A lysine on a helix of bacterial spermidine N(1)-acetyltransferase stands out in this site, because all three CDRs of the starting nanobody reach it. Hydrophobic residues line the same helix, with a loop on one side and strands on the other.

The target sequence is: MKKVLETDRLLLRELTVEDADNFYKLNENPNVIRYTGDSPFEDIQEAYTFLQNYKDYEVNGYGRWAVIDRSSHEFLGWCGLKYDRSKDETDIGFRFFEEHWNNGLATESAAACLKYGFEKLNLKKIIGRAMSDNIASIMVLQKLGLTFDKEFDFDGHKGFIYTIQKNR

The starting nanobody is: QVQLQESGGGLVEAGGSLRLSCLGSGLTSSILVMGWFRQAPGKEREFVASINPVIDQPNYADSVKGRFTISRDNAKNTVYLQMSSLKPEDTAVYYCAGLLASDEVVWGQGTQVTVSS

The predicted pose of the binder on its target:
Amino acid sequence: MKKVLETDRLLLRELTVEDADNFYKLNENPNVIRYTGDSPFEDIQEAYTFLQNYKDYEVNGYGRWAVIDRSSHEFLGWCGLKYDRSKDETDIGFRFFEEHWNNGLATESAAACLKYGFEKLNLKKIIGRAMSDNIASIMVLQKLGLTFDKEFDFDGHKGFIYTIQKNR
Amino acid sequence: QVQLQESGGGLVEAGGSLRLSCLGSGLTSSILVMGWFRQAPGKEREFVASINPVIDQPNYADSVKGRFTISRDNAKNTVYLQMSSLKPEDTAVYYCAGLLASDEVVWGQGTQVTVSS
């Protein structure tokens, strides 16, 4: 287990192949993946293979992290930073089990990830992407201080890019 | 417990102006971002404008930038949407929304804006 950061309620750590069952179940719920452009994994083995091949930590020094409840040790979802080499951009993203929505976990985890990205990783800019009808995600990004940048094509859907600069 | 109430909608000619108001009541100190969304007939609800009161940062969708202005009066727990240069495609039900500390979104009941040509 490689710990990345903690918040009042949360531990963020690197994902491992031992998370495959939770990763499969998280992405099985159509409400969770509704606005992501992703398909669910066909089975736990596909989720395991995805995690086994996840090299972002090794290659970039950061990635999406498991979000763990500090008191119960429950896997709640993931939150973190993803580098896109083709555009030289880093995004913030999060995904939680539906039963944990509306508990402030997206804001708590993403705020900590943004601070980590700016202060520890020395990133200058972080973006957020959302489909235009993903109202909850849009408002969380705005709460975190990201501002509207532009429209873009989100896998055939209208999407928005929000940005935040270091020192905002 | 938190309630949002829109007002100021109506019928207006193209090129005209309207000012929408959104009054918050209840435990309104728990609302951390407020914004406006709209839904035209047969379409999904879409973002129009929002304001983060901590950093006083407005955000606008491209379709309204330069024509609409969001502002707030924290003493009155009210957010305004000043709409100018209205077009028929601005016809929609306009909803006020607030994001709570829990990341739950609370909605008002909506106010109809109809822009005639």

Both chains are numbered sequentially, without an antibody numbering scheme. Every structure and every effect on binding here is a computational judgment of a predicted interface, and none is measured.

The lysine is target K143, and its hydrophobic neighbours include I135, M139 and V140. Each candidate is built on and compared with the template, the best design up to that point.

The first candidate combines M34F in CDR1 with I55L in CDR2, and it outperforms the starting design in silico. Before and after, position 34 only grazes target M139, and position 55 only grazes target G145. These contacts do not explain the gain, and neither replacement can be credited alone. Both enter the template.

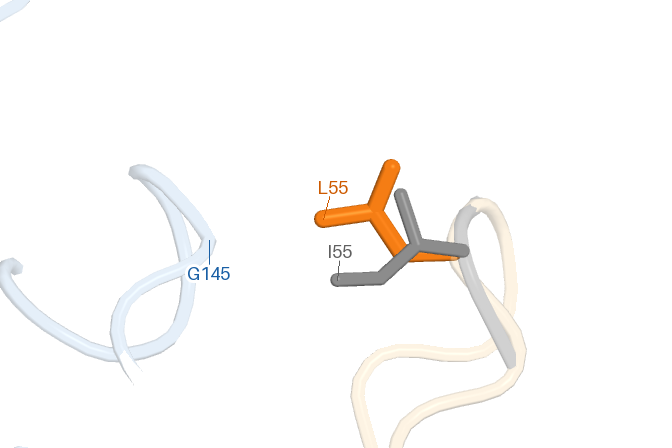
I55L is shown near target G145, with the old side chain gray, the new one orange and the target blue. These views use one predicted model apiece and draw its polar contacts as dashes; a bond that most other predictions lack is treated as absent in the text.

With L32I in CDR1 and L99N in CDR3, predicted binding is essentially unchanged, and the template stays. I32 rests against target K143 as the leucine does. N99 keeps contact with target M139 and K143 and adds a hydrogen bond to the lysine, but gives up V140. Nearby, binder D103 gains a hydrogen bond to the backbone of target A106, while binder A101 loses its bond to K143 and binder V105 leaves target A136. The gains and losses may cancel.

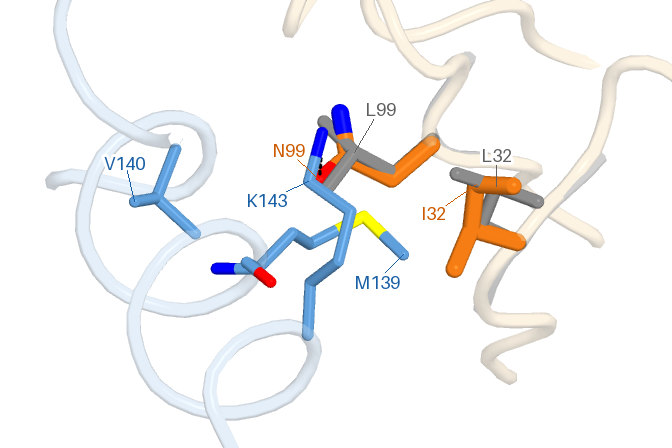
L99N and L32I appear with target M139, V140 and K143.

D103A, in CDR3, underperforms the template by a wide margin in silico. The aspartate forms a salt bridge with target K143, hydrogen bonds to both the side chain and backbone of T107, and lies against G104 and V140. Alanine's methyl group can supply neither the charge nor those bonds, and the candidate cannot be placed reliably on the target. The aspartate, which probably anchors the loop, is retained.

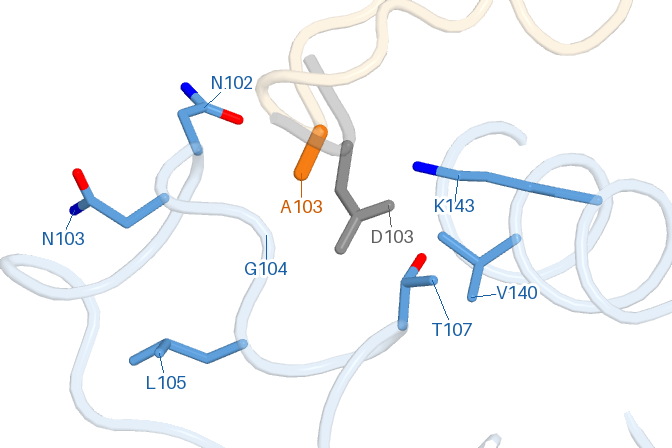
D103A is laid onto the template's pose among target residues including G104, T107, V140 and K143.

Predicted affinity decreases with Q57H in CDR2 and G98S in CDR3, so both are dropped. Histidine preserves the contact with target T147, and position 98 remains at the fringe of target M139. Binder L32, however, loses contact with K143. A small shift of the loops could be responsible, but it cannot be assigned to either replacement.

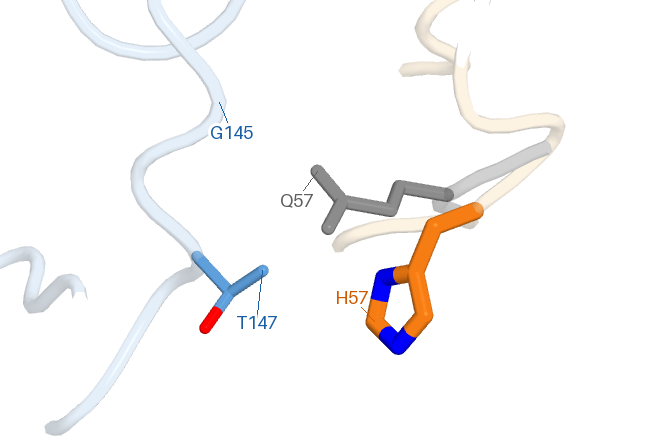
Q57H is drawn beside target G145 and T147.

L99Y makes predicted binding much weaker and is discarded. Leucine fits against target M139, V140 and K143, where the lysine's hydrocarbon stem can extend the nonpolar surface. With tyrosine, no dependable binding arrangement emerges. Since the smaller asparagine is tolerated alongside L32I, the bulk of the rigid ring is a likelier cause than its polar hydroxyl.

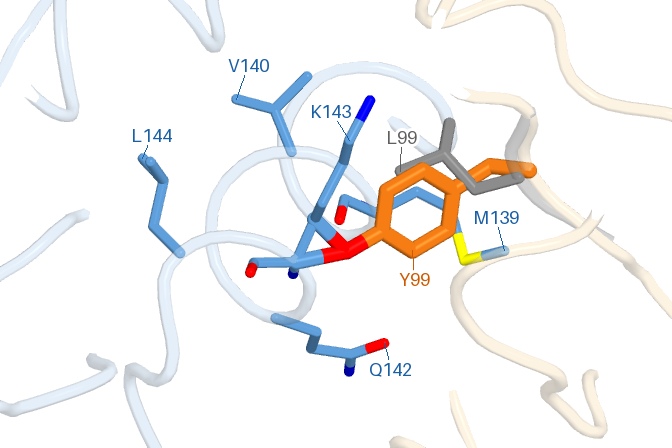
L99Y is shown with target M139, V140, Q142, K143 and L144.

The CDR3 pair S102Q and E104I underperforms in silico and is not kept. Binder position 102 holds its backbone hydrogen bonds to target N103 and G104, and the glutamine adds packing on N103. Isoleucine touches target N102 as the glutamate does. Farther away, binder A97 and V105 both come off target M139, which suggests that extra contact with the loop does not repay lost coverage of the helix.

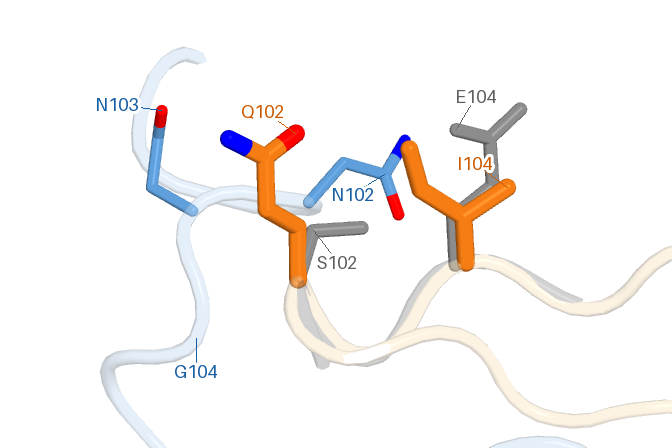
S102Q and E104I appear alongside target N102, N103 and G104.

When L99I is paired with D103G, predicted affinity decreases sharply, and the template stands. The complex is too uncertain for new contacts to be read. Glycine removes the carboxylate that links target T107 and K143, while isoleucine moves the branch point of the side chain facing M139 and V140. Given D103A, losing the aspartate could be enough, leaving the effect of L99I unknown.

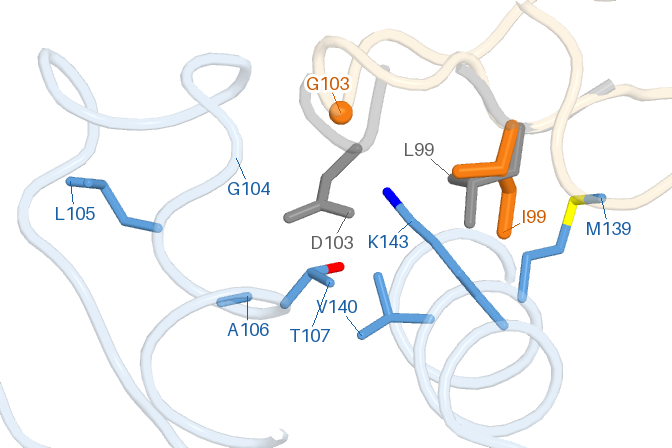
D103G and L99I are overlaid on the template's pose near target T107, M139, V140 and K143.

Predicted binding is far weaker with D103S, which is also set aside. Serine can form hydrogen bonds, but it is shorter than aspartate and uncharged, and again no trustworthy pose results. A small polar group is apparently not enough to engage target T107 and K143 together.

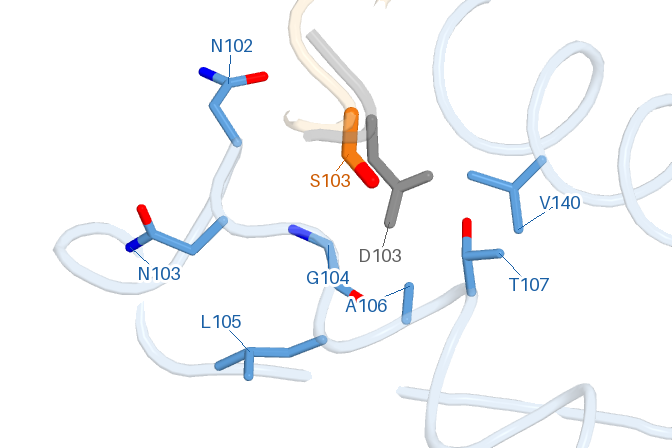
D103S is shown with target N102 through T107 and V140.

P53L, in CDR2, strongly outperforms the template in silico and is carried forward. Neither proline nor leucine makes a lasting contact with the target, so the contacts offer no explanation. One possibility is that removing proline's backbone constraint helps the loop settle, since neighbouring binder N52 hydrogen bonds to the backbone of target Q142 and K143.

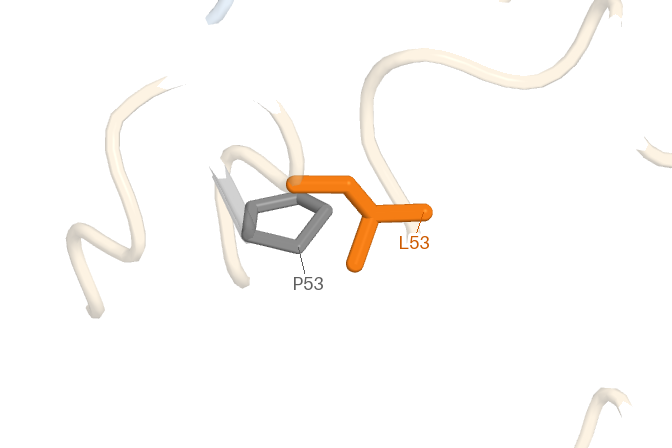
P53L is shown with no target residue near enough to draw.

Together, L55Q and L99E bring a large decrease in predicted affinity, and neither is adopted. Q55 only brushes target G145 and R168. E99 looks well connected, keeping leucine's partners while adding a salt bridge to target K143 and a hydrogen bond to the V140 backbone. Yet binder A97 loses target M139, and binder V105 loses target A136. Burying a second carboxylate near binder D103 may cost more than the new bonds return, although L55Q could share the blame.

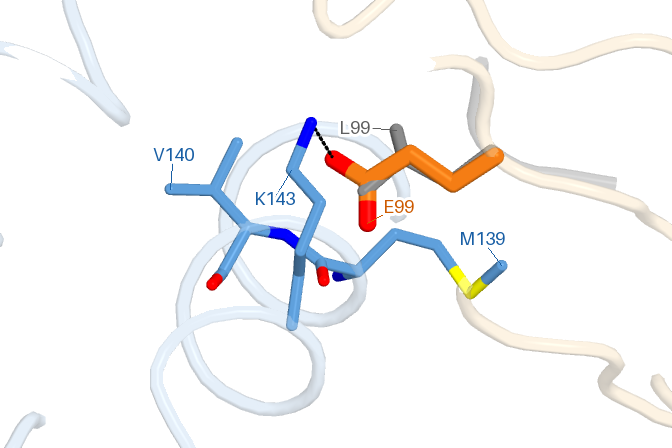
L99E is drawn with target M139, V140 and K143.

S102N leaves predicted affinity about level. The new asparagine adds a hydrogen bond to the backbone of target N102 and packs against target N103, while the main-chain bonds to N103 and G104 persist. That backbone pairing may matter more than added side-chain contacts. The template keeps serine.

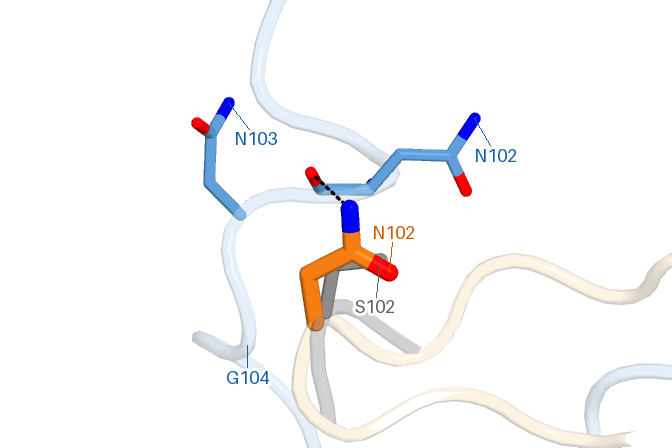
Binder S102N appears next to target N102, N103 and G104.

The candidate carrying A101D in CDR3 performs on a par with the template in silico and does not displace it. Position 101 bonds to target K143 through its backbone with either side chain. The aspartate forms no salt bridge, which may be why the added charge brings no benefit.

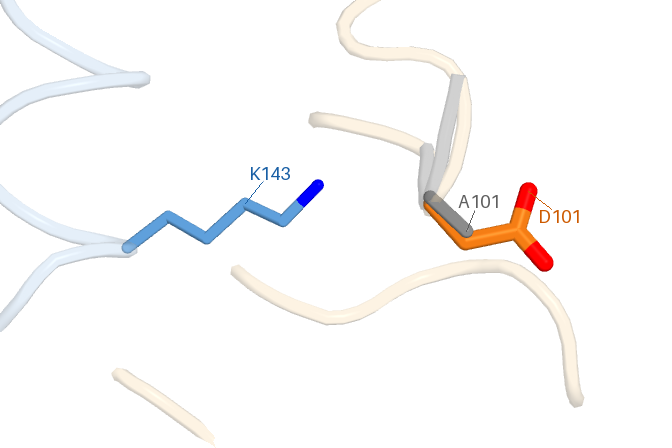
A101D is shown beside target K143.

With L100D, also in CDR3, predicted binding is weaker, so leucine stays. The backbone hydrogen bond to target K143 survives, and binder S102 gains contact with target N103, so the contacts do not account for the decline. Leucine may help support the loop's own shape.

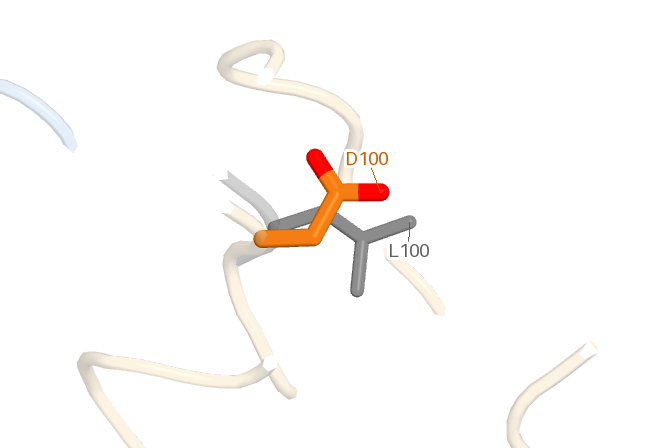
L100D is pictured without target residues, as none lies close enough.

Predicted affinity increases when L32K is combined with A101D, and both join the template. K32 lies against target K143 as leucine does, plausibly through its long aliphatic stem, and D101 keeps the backbone bond to that residue. Because A101D alone is neutral on the same template, the gain appears to require L32K, either by itself or in partnership with the aspartate. The unchanged contacts do not reveal which.

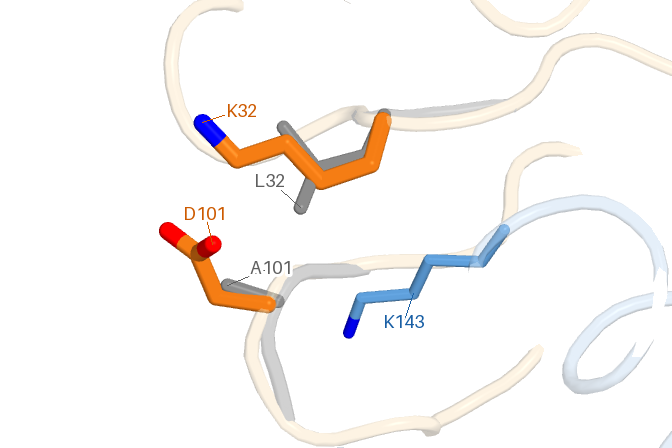
A101D and L32K are drawn with target K143.

L55E with N59A greatly underperforms in silico, and the pair is rejected. In the template, CDR2 residue N59 sits against target T147 and hydrogen bonds to the backbone of target F148, and alanine does neither. E55 loses even the glancing contact with target G145, and binder Q57 loses its packing and hydrogen bond there too. CDR2 seems to loosen along this stretch, though the two replacements cannot be separated.

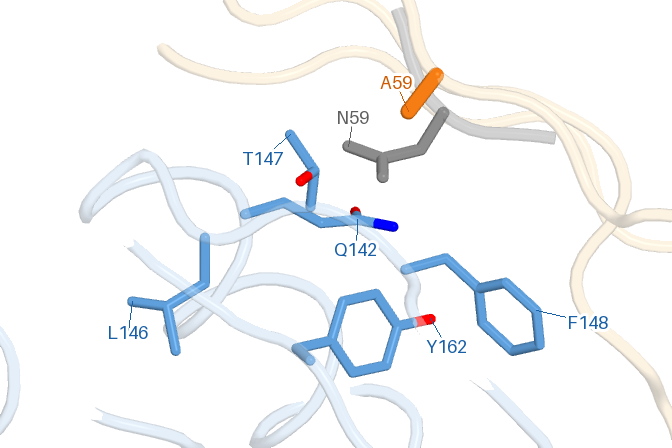
N59A is shown with target Q142, L146, T147, F148 and Y162.

The best design carries L32K, M34F, P53L, I55L and A101D. Its predicted binding is much stronger than that of the start, and its interface is modelled with confidence.

Its sequence is: QVQLQESGGGLVEAGGSLRLSCLGSGLTSSIKVFGWFRQAPGKEREFVASINLVLDQPNYADSVKGRFTISRDNAKNTVYLQMSSLKPEDTAVYYCAGLLDSDEVVWGQGTQVTVSS

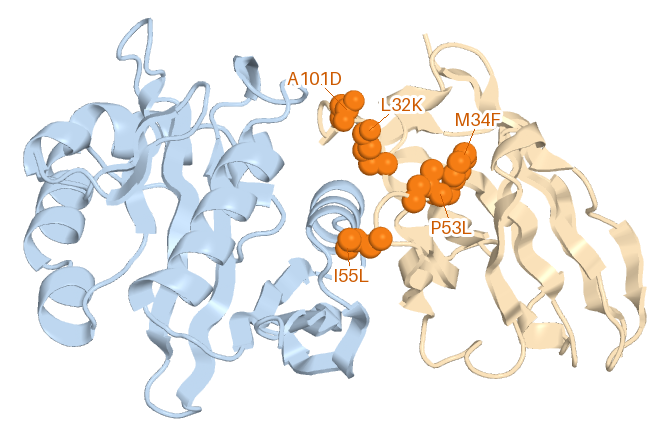
The final complex has the target in pale blue, the binder in pale orange and the side chains that differ from the start as orange spheres.

The predictions favor a binder that surrounds target K143 and covers the hydrophobic helix face beside it. Binder position 103 calls for aspartate to link K143 with T107, as every candidate lacking it fares far worse. Position 99 suits a medium-sized, uncharged side chain such as leucine. Binder V33, F37, A97, V105 and W107 complete the nonpolar cover over target I135, A136 and M139, although none is varied here. Binder positions 100 to 102 bond through their backbone, while polar S50, N52, Q57 and N59 hydrogen bond along target Q142 to F148, mostly to its main chain.

The predicted gains come from the margins of this interface: leucine at 53, F34 with L55, and K32 with D101. The predictions argue against tyrosine at 99 and aspartate at 100. Less certainly, because the evidence comes from paired replacements, they also disfavor glutamate at 99, trimming N59, and changes that draw A97 or V105 away from target M139, even when new contacts appear in exchange.